Student: A tyrosine on one of the target's helices offers both an aromatic ring and hydrogen-bonding groups. It belongs to a ComEA family DNA-binding protein from Gammaproteobacteria, and the binder is a nanobody.

The target sequence: MALSLLSGVMPGSASRVHAQDKTPPPAVAAVNINKADAATLASNLKGVGEARAQDIVRYREAYGPFKSVDEITEVKGIGMATLDENRARITLE

The starting nanobody: QVQLVESGGGLVQAGGSLRLSCAASGITFSSYAMAWYRQDPGKQRALVARILRSGSTIYDDSVKGRFTISRDNAKNTVHLQMNSLKPEDTAVYYCNARNPELGLEYWGQGTQVTVSS

Co-folded model of the target and the binder:
């Protein structure tokens, strides 16, 4: 009555190795949150309108340049959800 | 009356460890980003580490991998675990509390850290 197949083992290959990293992923338009004006910030950051963009500029003028991308969450009205949507769009240079 | 009271400074041999603590009173602690700054004689205070309201951290490059900032919102405390200390870490260390939405910033009195070779 039924003999089962027993070979369910696929031996793992060695670790994954990329042959070459010749082609970078497509670039998302990134904005320098330490240099860009409010209009540029609002145009390039998802979920950030003109008012919040002005608050970004005010923050960096009051407290100096952002020292990490995560610091943008210290700006009024910008939380972790907005940051997470925009991580690939932000540079500090 | 807002108070930030630092403790845990002192003298330690190079390669040793210290843990700085800062107890905050008179603020809604969870509404503040907390930080440790250091000051060398004749210089402006420089950021060592900051922990944001979100819990995300920022470190000066000279301390990454050696220092760890943490916060306990239930106890209104922020800490700086300082490992692998070097003589150049010698300074007065200050606790800082910052609420950007209200434009408020407070400083502690400072605690001396001295690392002997």
């Amino acid at each position: 009555m039924a003999l089962s197949l027993l070979s369910g083992v696929m031996p793992g290959s060695a670790s994954r190795v990329h042959a070459q990293d010749k082609t970078p992923p497509p670039a998302v338009a990134a904005v320098n949150i330490n240099k860009a004006d409010a209009a540029t910030l609002a145009s390039n950051l998802k979920g950030v309108g003109e008012a919040r963009a002005q608050d970004i500029v005010r923050y960096r003028e009051a407290y100096g340049p952002f020292k990490s991308v995560d610091e943008i969450t210290e700006v009024k009205g910008i939380g972790m959800a907005t940051l997470d949507e925009n991580r690939a769009r932000i540079t500090l240079e | 009356q807002v108070q930030l009271v630092e403790s845990g400074g002192g003298l330690v041999q190079a390669g040793g460890s210290l843990r700085l603590s800062c107890a905050a009173s008179g603020i809604t602690f969870s509404s503040y980003a907390m930080a440790w700054y250091r000051q060398d004689p004749g210089k402006q205070r420089a950021l060592v580490a900051r922990i944001l309201r979100s819990g995300s951290t920022i470190y000066d490059d000279s301390v990454k991998g050696r220092f760890t900032i943490s916060r306990d919102n239930a106890k209104n405390t922020v800490h700086l675990q300082m490992n692998s200390l070097k003589p150049e870490d010698t300074a007065v260390y200050y606790c800082n509390a910052r609420n950007p939405e209200l434009g408020l910033e407070y400083w502690g009195q400072g605690t001396q850290v001295t690392v002997s070779s």

How do they meet?

Tutor: That tyrosine is Tyr63, counting sequentially along each chain without antibody numbering. The binder's CDR3 loop rests against it and Tyr59, while CDR2 covers the target's acidic Asp70, Glu71 and Glu74. All structures and binding changes here are computed, not measured, with outcomes reflecting how a structure prediction model scores each variant's interface.

Student: In CDR2, Ser54 lies against the target's Met80. What does S54K do?

Tutor: It scores far below the starting design. No reliable pose emerges, so the cause is uncertain, but a long, charged lysine may fit poorly beside a hydrophobic methionine.

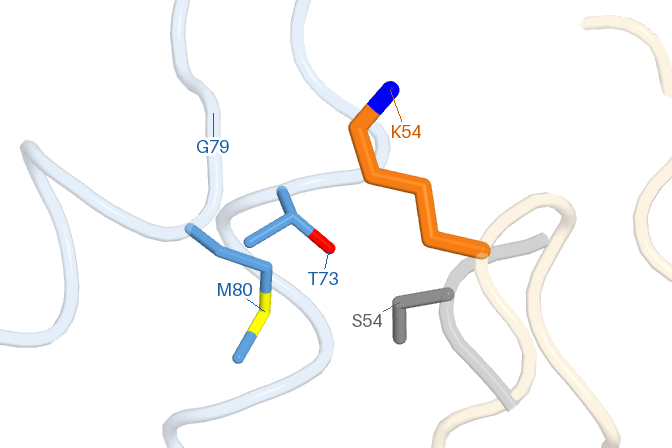
S54K near Thr73, Gly79 and Met80, with the old side chain in gray, the new one in orange and target residues in blue. Each close-up shows one of several predicted models, with close polar atoms joined by dashes; some don't hold up in repeat predictions, and the text doesn't count them.

Student: The binder's Ile58, also in CDR2, touches the target's Lys67, Ser68 and Glu71. How about I58H?

Tutor: That is predicted to weaken binding greatly, and the model cannot place the binder with confidence. Perhaps a flat, polar ring cannot stand in for a branched aliphatic group.

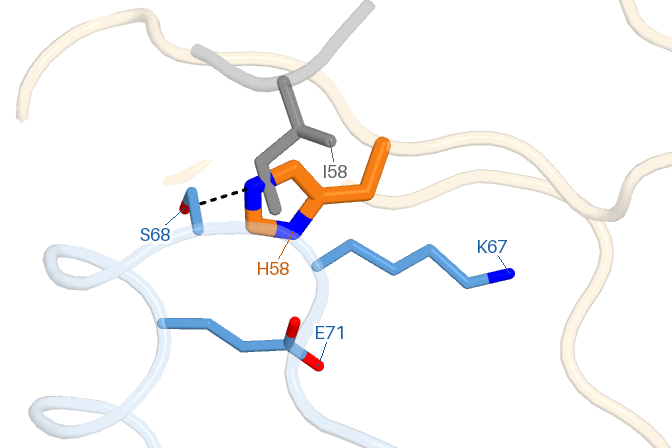
I58H beside the target's Lys67, Ser68 and Glu71.

Student: Gly103 in CDR3 only grazes the target's Tyr63. What comes of G103L?

Tutor: It is superior by the score and becomes the running best. Leucine packs against the target's Ala62 and Tyr63, plausibly covering surface that glycine leaves bare. The binder's Arg98 gains a salt bridge to Glu71 and a hydrogen bond to Tyr63's backbone, and its Asn99 backbone also bonds to Tyr63. In exchange, CDR2 loses the links from Arg53 to Thr73 and from Ser56 to Asp70.

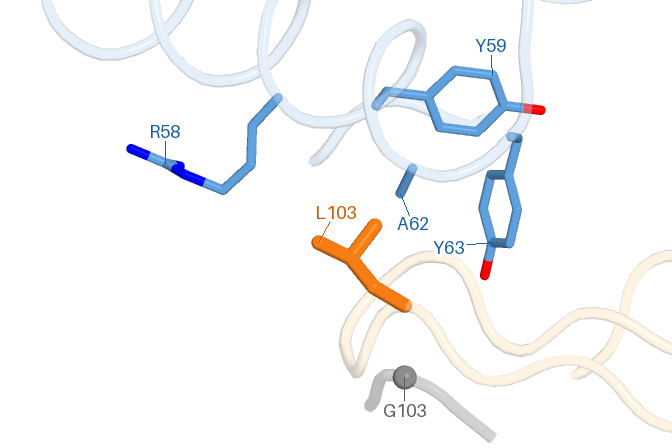
G103L with the target's Arg58, Tyr59, Ala62 and Tyr63.

Student: With Leu103 carried forward, take I58V, where the isoleucine meets the target's Lys67, Ser68 and Glu71.

Tutor: It scores about level with the running best, so isoleucine stays. Valine retains only the Ser68 contact. This suggests that a branched hydrophobic side chain matters more here than reaching all three target residues.

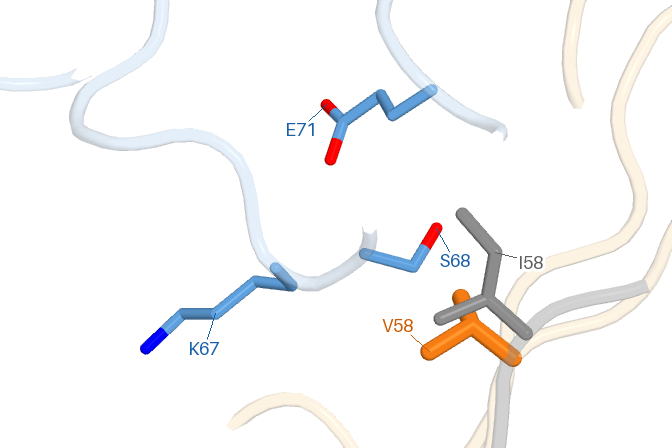
I58V next to the target's Lys67, Ser68 and Glu71.

Student: Arg98 in CDR3 packs against the target's Tyr63, bonds to its backbone and pairs with Glu71. What happens with R98E?

Tutor: The variant is far inferior by the score, with no dependable pose. Reversing the charge presumably trades attraction to Glu71 for repulsion, and glutamate cannot donate the hydrogen bond that arginine supplies.

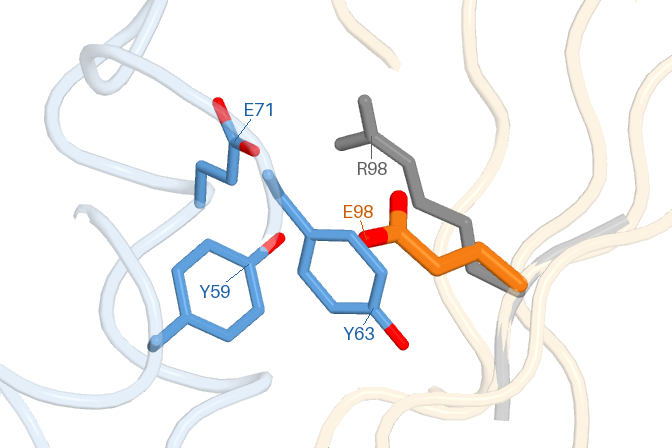
R98E laid onto the earlier design's pose, with the target's Tyr59, Tyr63 and Glu71.

Student: Arg50 in CDR2 just brushes the target's Glu71. And R50Y?

Tutor: It scores below the running best. Tyrosine forms a hydrogen bond with the target's Tyr59 and leans on Glu71, but the salt bridge from the binder's Arg98 to Glu71 disappears. The new contacts may not repay that loss, or the removal of a positive charge near an acidic surface.

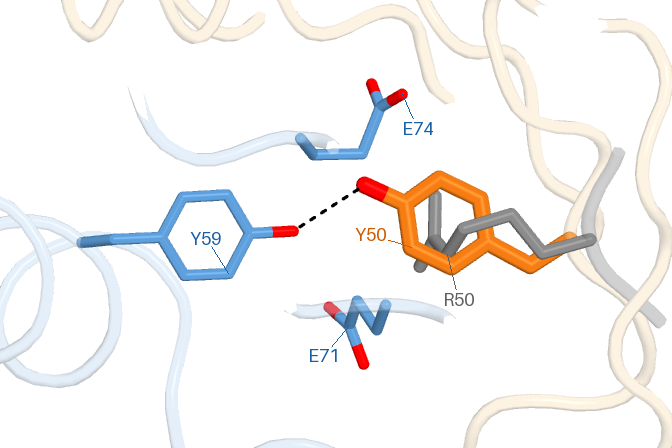
R50Y among the target's Tyr59, Glu71 and Glu74.

Student: Leu52 in CDR2 sits against the target's Asp70 and Glu74. Where does L52R land?

Tutor: Far below the running best, and without a convincing pose. Acidic neighbors might seem to invite arginine, but their side chains also contain carbon that leucine can pack against. The longer, charged residue may not fit that space.

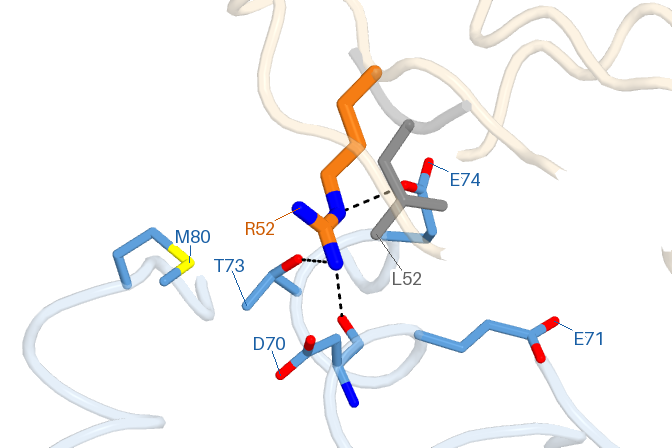
L52R facing the target's Asp70, Glu71, Thr73, Glu74 and Met80.

Student: The binder's Leu103 rests on the target's Ala62 and Tyr63. What about L103M?

Tutor: This substitution is predicted to weaken binding. Methionine still meets Tyr63 but touches the target's Arg58 in place of Ala62. Both side chains are hydrophobic, so shape is the likelier cause, with branched leucine perhaps sitting more snugly than a flexible, unbranched chain.

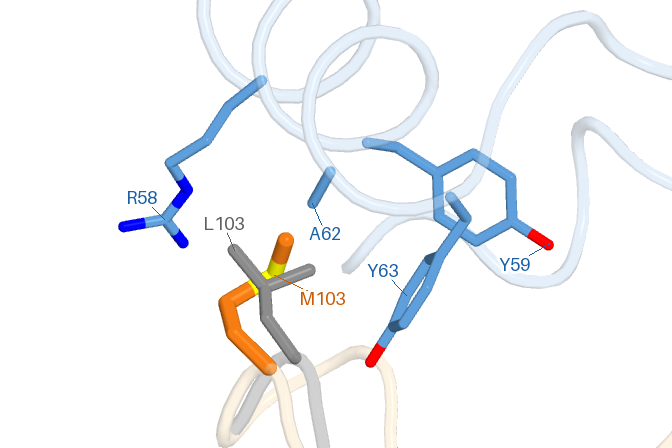
L103M with the target's Arg58, Tyr59, Ala62 and Tyr63.

Student: Take L52S, again replacing the leucine that lies on the target's Asp70 and Glu74.

Tutor: By the score it is far inferior, and the model settles on no trustworthy pose. A small polar residue and a long charged one both fare badly, which points to a need for medium-sized hydrophobic packing at this position.

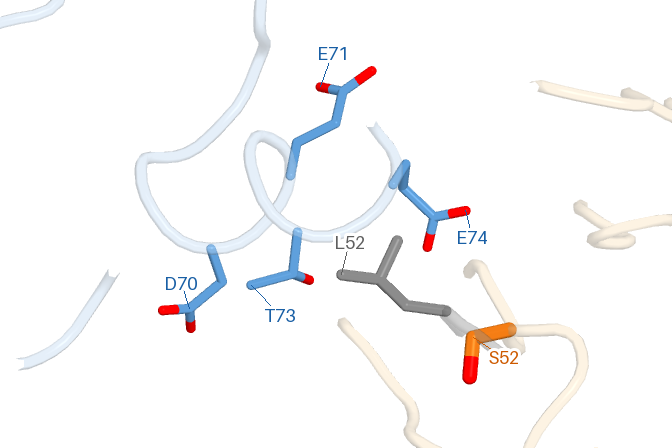
L52S facing the target's Asp70, Glu71, Thr73 and Glu74.

Student: What if L103N replaces the leucine on the target's Ala62 and Tyr63?

Tutor: Predicted binding weakens sharply. Asparagine hardly reaches Tyr63. The binder's Arg98 and Asn99 lose the bonds that arrived with leucine, while Arg53 and Ser56 recover their earlier ones. Asparagine resembles leucine in outline, so its polarity probably explains the loss, and leucine seems to steady the neighboring CDR3 contacts too.

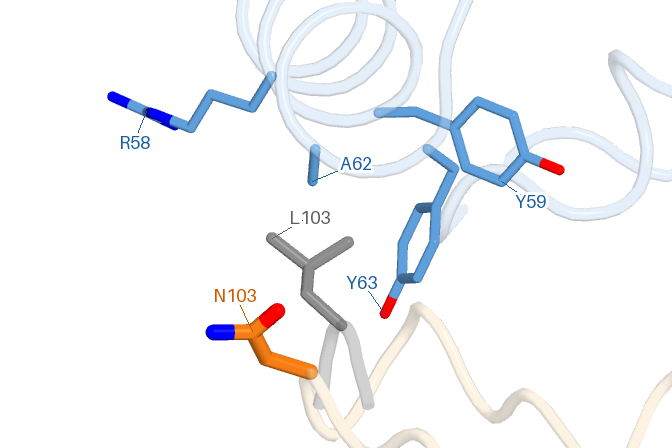
L103N near the target's Arg58, Tyr59, Ala62 and Tyr63.

Student: And L103D, at that same contact with the target's Ala62 and Tyr63?

Tutor: It scores far below the running best. Aspartate makes no lasting contact, and the binder shifts. Its framework Leu47 leaves Lys67, and Arg53 loses its backbone-mediated bonds with Glu74. New links from Arg50 to Glu71, Arg53 to Thr73 and Ser56 to Asp70 do not compensate. A carboxylate is likely too costly to strip of water against this patch.

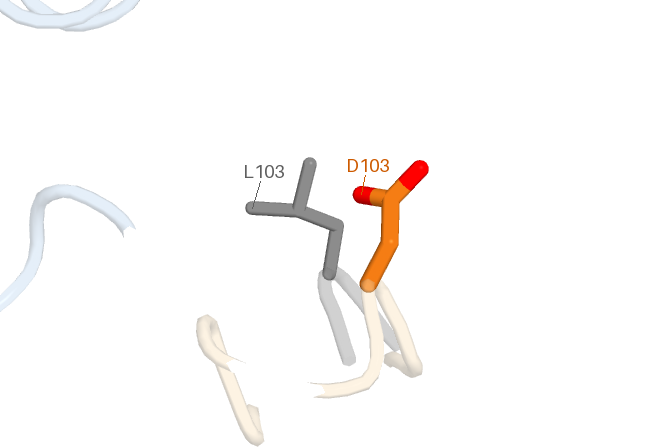
L103D with the old binder laid onto the new pose, where no target residue is close enough to be drawn.

Student: How does I58D fare, where the binder's isoleucine contacts the target's Lys67, Ser68 and Glu71?

Tutor: It is inferior by the score. Aspartate hydrogen-bonds to Ser68 but brings a negative charge close to Glu71. The binder's Arg50 now touches Lys67 and pairs with Glu71, and Ser56 bonds to Asp70, but Arg98 loses its salt bridge and its bond to Tyr63. Repulsion and lost hydrophobic packing probably outweigh the gains.

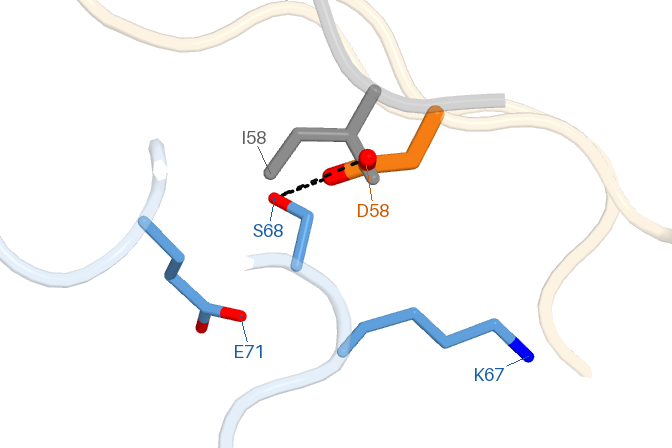
I58D beside the target's Lys67, Ser68 and Glu71.

Student: Ser56 in CDR2 makes only glancing contact with the target's Asp70 and Met80. What does S56K bring?

Tutor: It is predicted to strengthen binding, and it joins Leu103 in the running best. Lysine lies along Asp70 and forms a salt bridge with it. Its length and charge appear to suit this spot, where it replaces little existing packing.

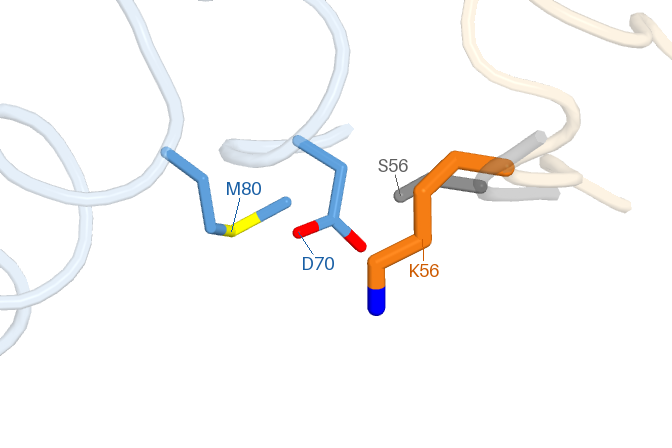
S56K with the target's Asp70 and Met80.

Student: Asn99 in CDR3 hydrogen-bonds to the target's Tyr63 through its own backbone. What about N99Q?

Tutor: The score is essentially unchanged, and asparagine is kept. Glutamine makes the same backbone bond, which is probably why a slightly longer side chain makes so little difference.

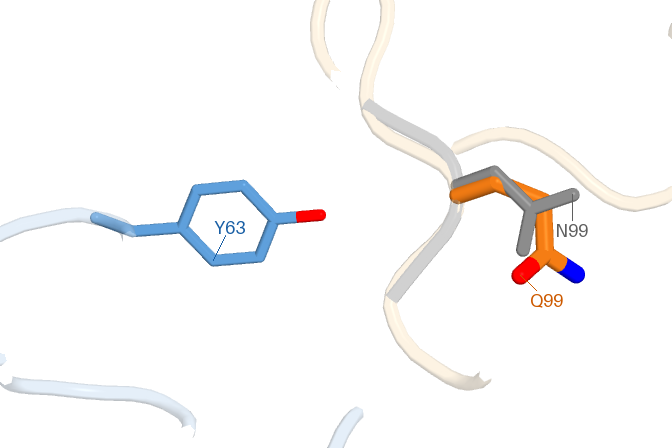
N99Q beside the target's Tyr63.

Student: Its neighbor Pro100 now packs against the target's Tyr59 and Glu74. How does P100G turn out?

Tutor: It scores above the running best and is carried forward. Glycine only skims Tyr59, Tyr63 and Glu74, so its own contacts do not explain the gain. Elsewhere, the binder's Ala33 comes to rest on Glu74 and Leu52 on Asp70, while Arg53 swaps a bond to Glu74's backbone for one to Thr73's. Removing the rigid ring may let the loops settle closer.

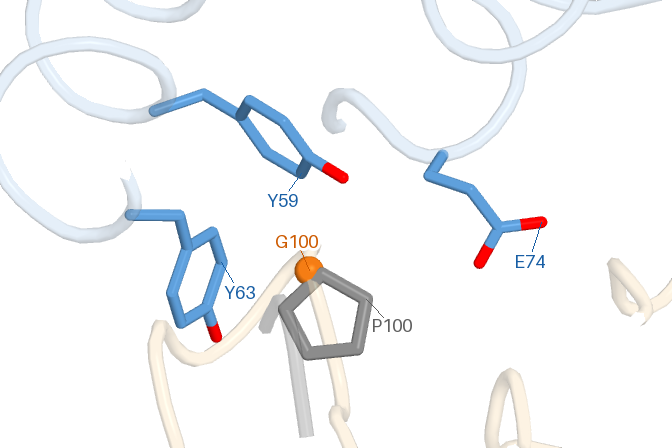
P100G among the target's Tyr59, Tyr63 and Glu74.

Student: In this design, Leu103 touches the target's Arg58, Tyr59 and Tyr63. What follows from L103R?

Tutor: The substitution is predicted to weaken binding. The new arginine bonds to Tyr63 through its backbone, but its charge sits near the target's Arg58. The binder's Arg98 gains contact with Tyr59 and Leu52 with Glu71, while Ala33 leaves Glu74 and Asn99 loses its bond to Tyr63. Repulsion and the loss of leucine's packing are the likely costs.

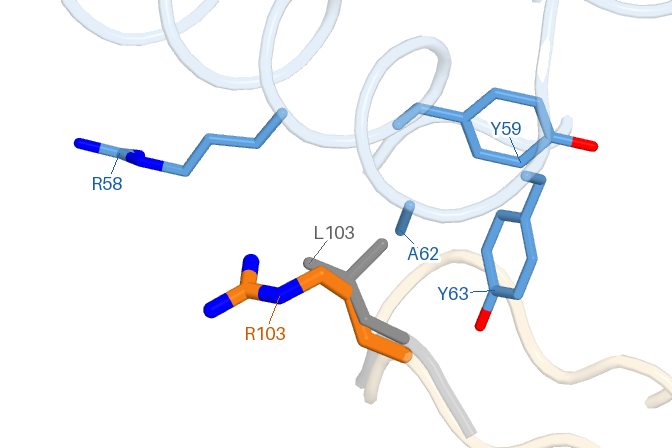
L103R with the target's Arg58, Tyr59, Ala62 and Tyr63.

Student: Which design is best overall?

Tutor: The one combining G103L, S56K and P100G, which scores far above the start and has a confidently predicted interface.

Its sequence: QVQLVESGGGLVQAGGSLRLSCAASGITFSSYAMAWYRQDPGKQRALVARILRSGKTIYDDSVKGRFTISRDNAKNTVHLQMNSLKPEDTAVYYCNARNGELLLEYWGQGTQVTVSS

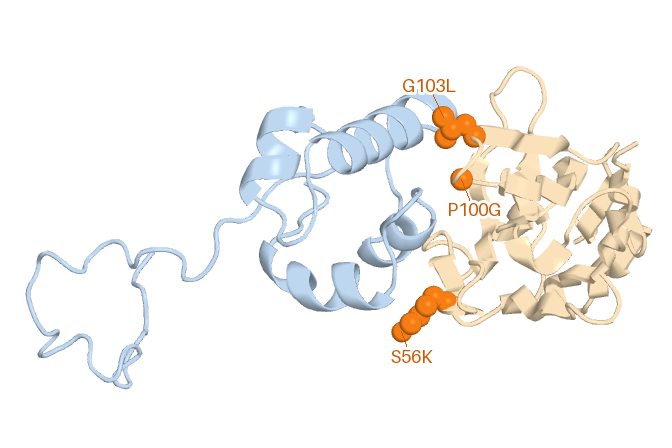
The whole final complex, with the target in pale blue, the binder in pale orange and the side chains that differ from the start as orange spheres.

Student: So what does this target want from a binder?

Tutor: The predictions favor hydrophobic packing around the target's Tyr63, with well-placed positive charges facing its acidic residues. In CDR3, leucine at 103 covers Arg58, Tyr59 and Tyr63, and Arg98 links Tyr63 to Glu71. The backbones of Asn99 and Leu104 bond to Tyr63, and glycine is preferred to proline at 100.

In CDR2, they favor leucine at 52, isoleucine or valine at 58, and lysine at 56 against Asp70, although that lysine ends up near the target's positive Arg87. The binder's Arg53 pairs with Glu74, but no step tests its importance.

They disfavor acidic residues at binder positions 58, 98 and 103, histidine at 58, tyrosine at 50, and every replacement tried for Leu52 or Leu103. Even against this acidic surface, positive charge needs the right position: lysine at 56 is predicted to help, while lysine at 54 and arginine at 52 are predicted to weaken binding greatly.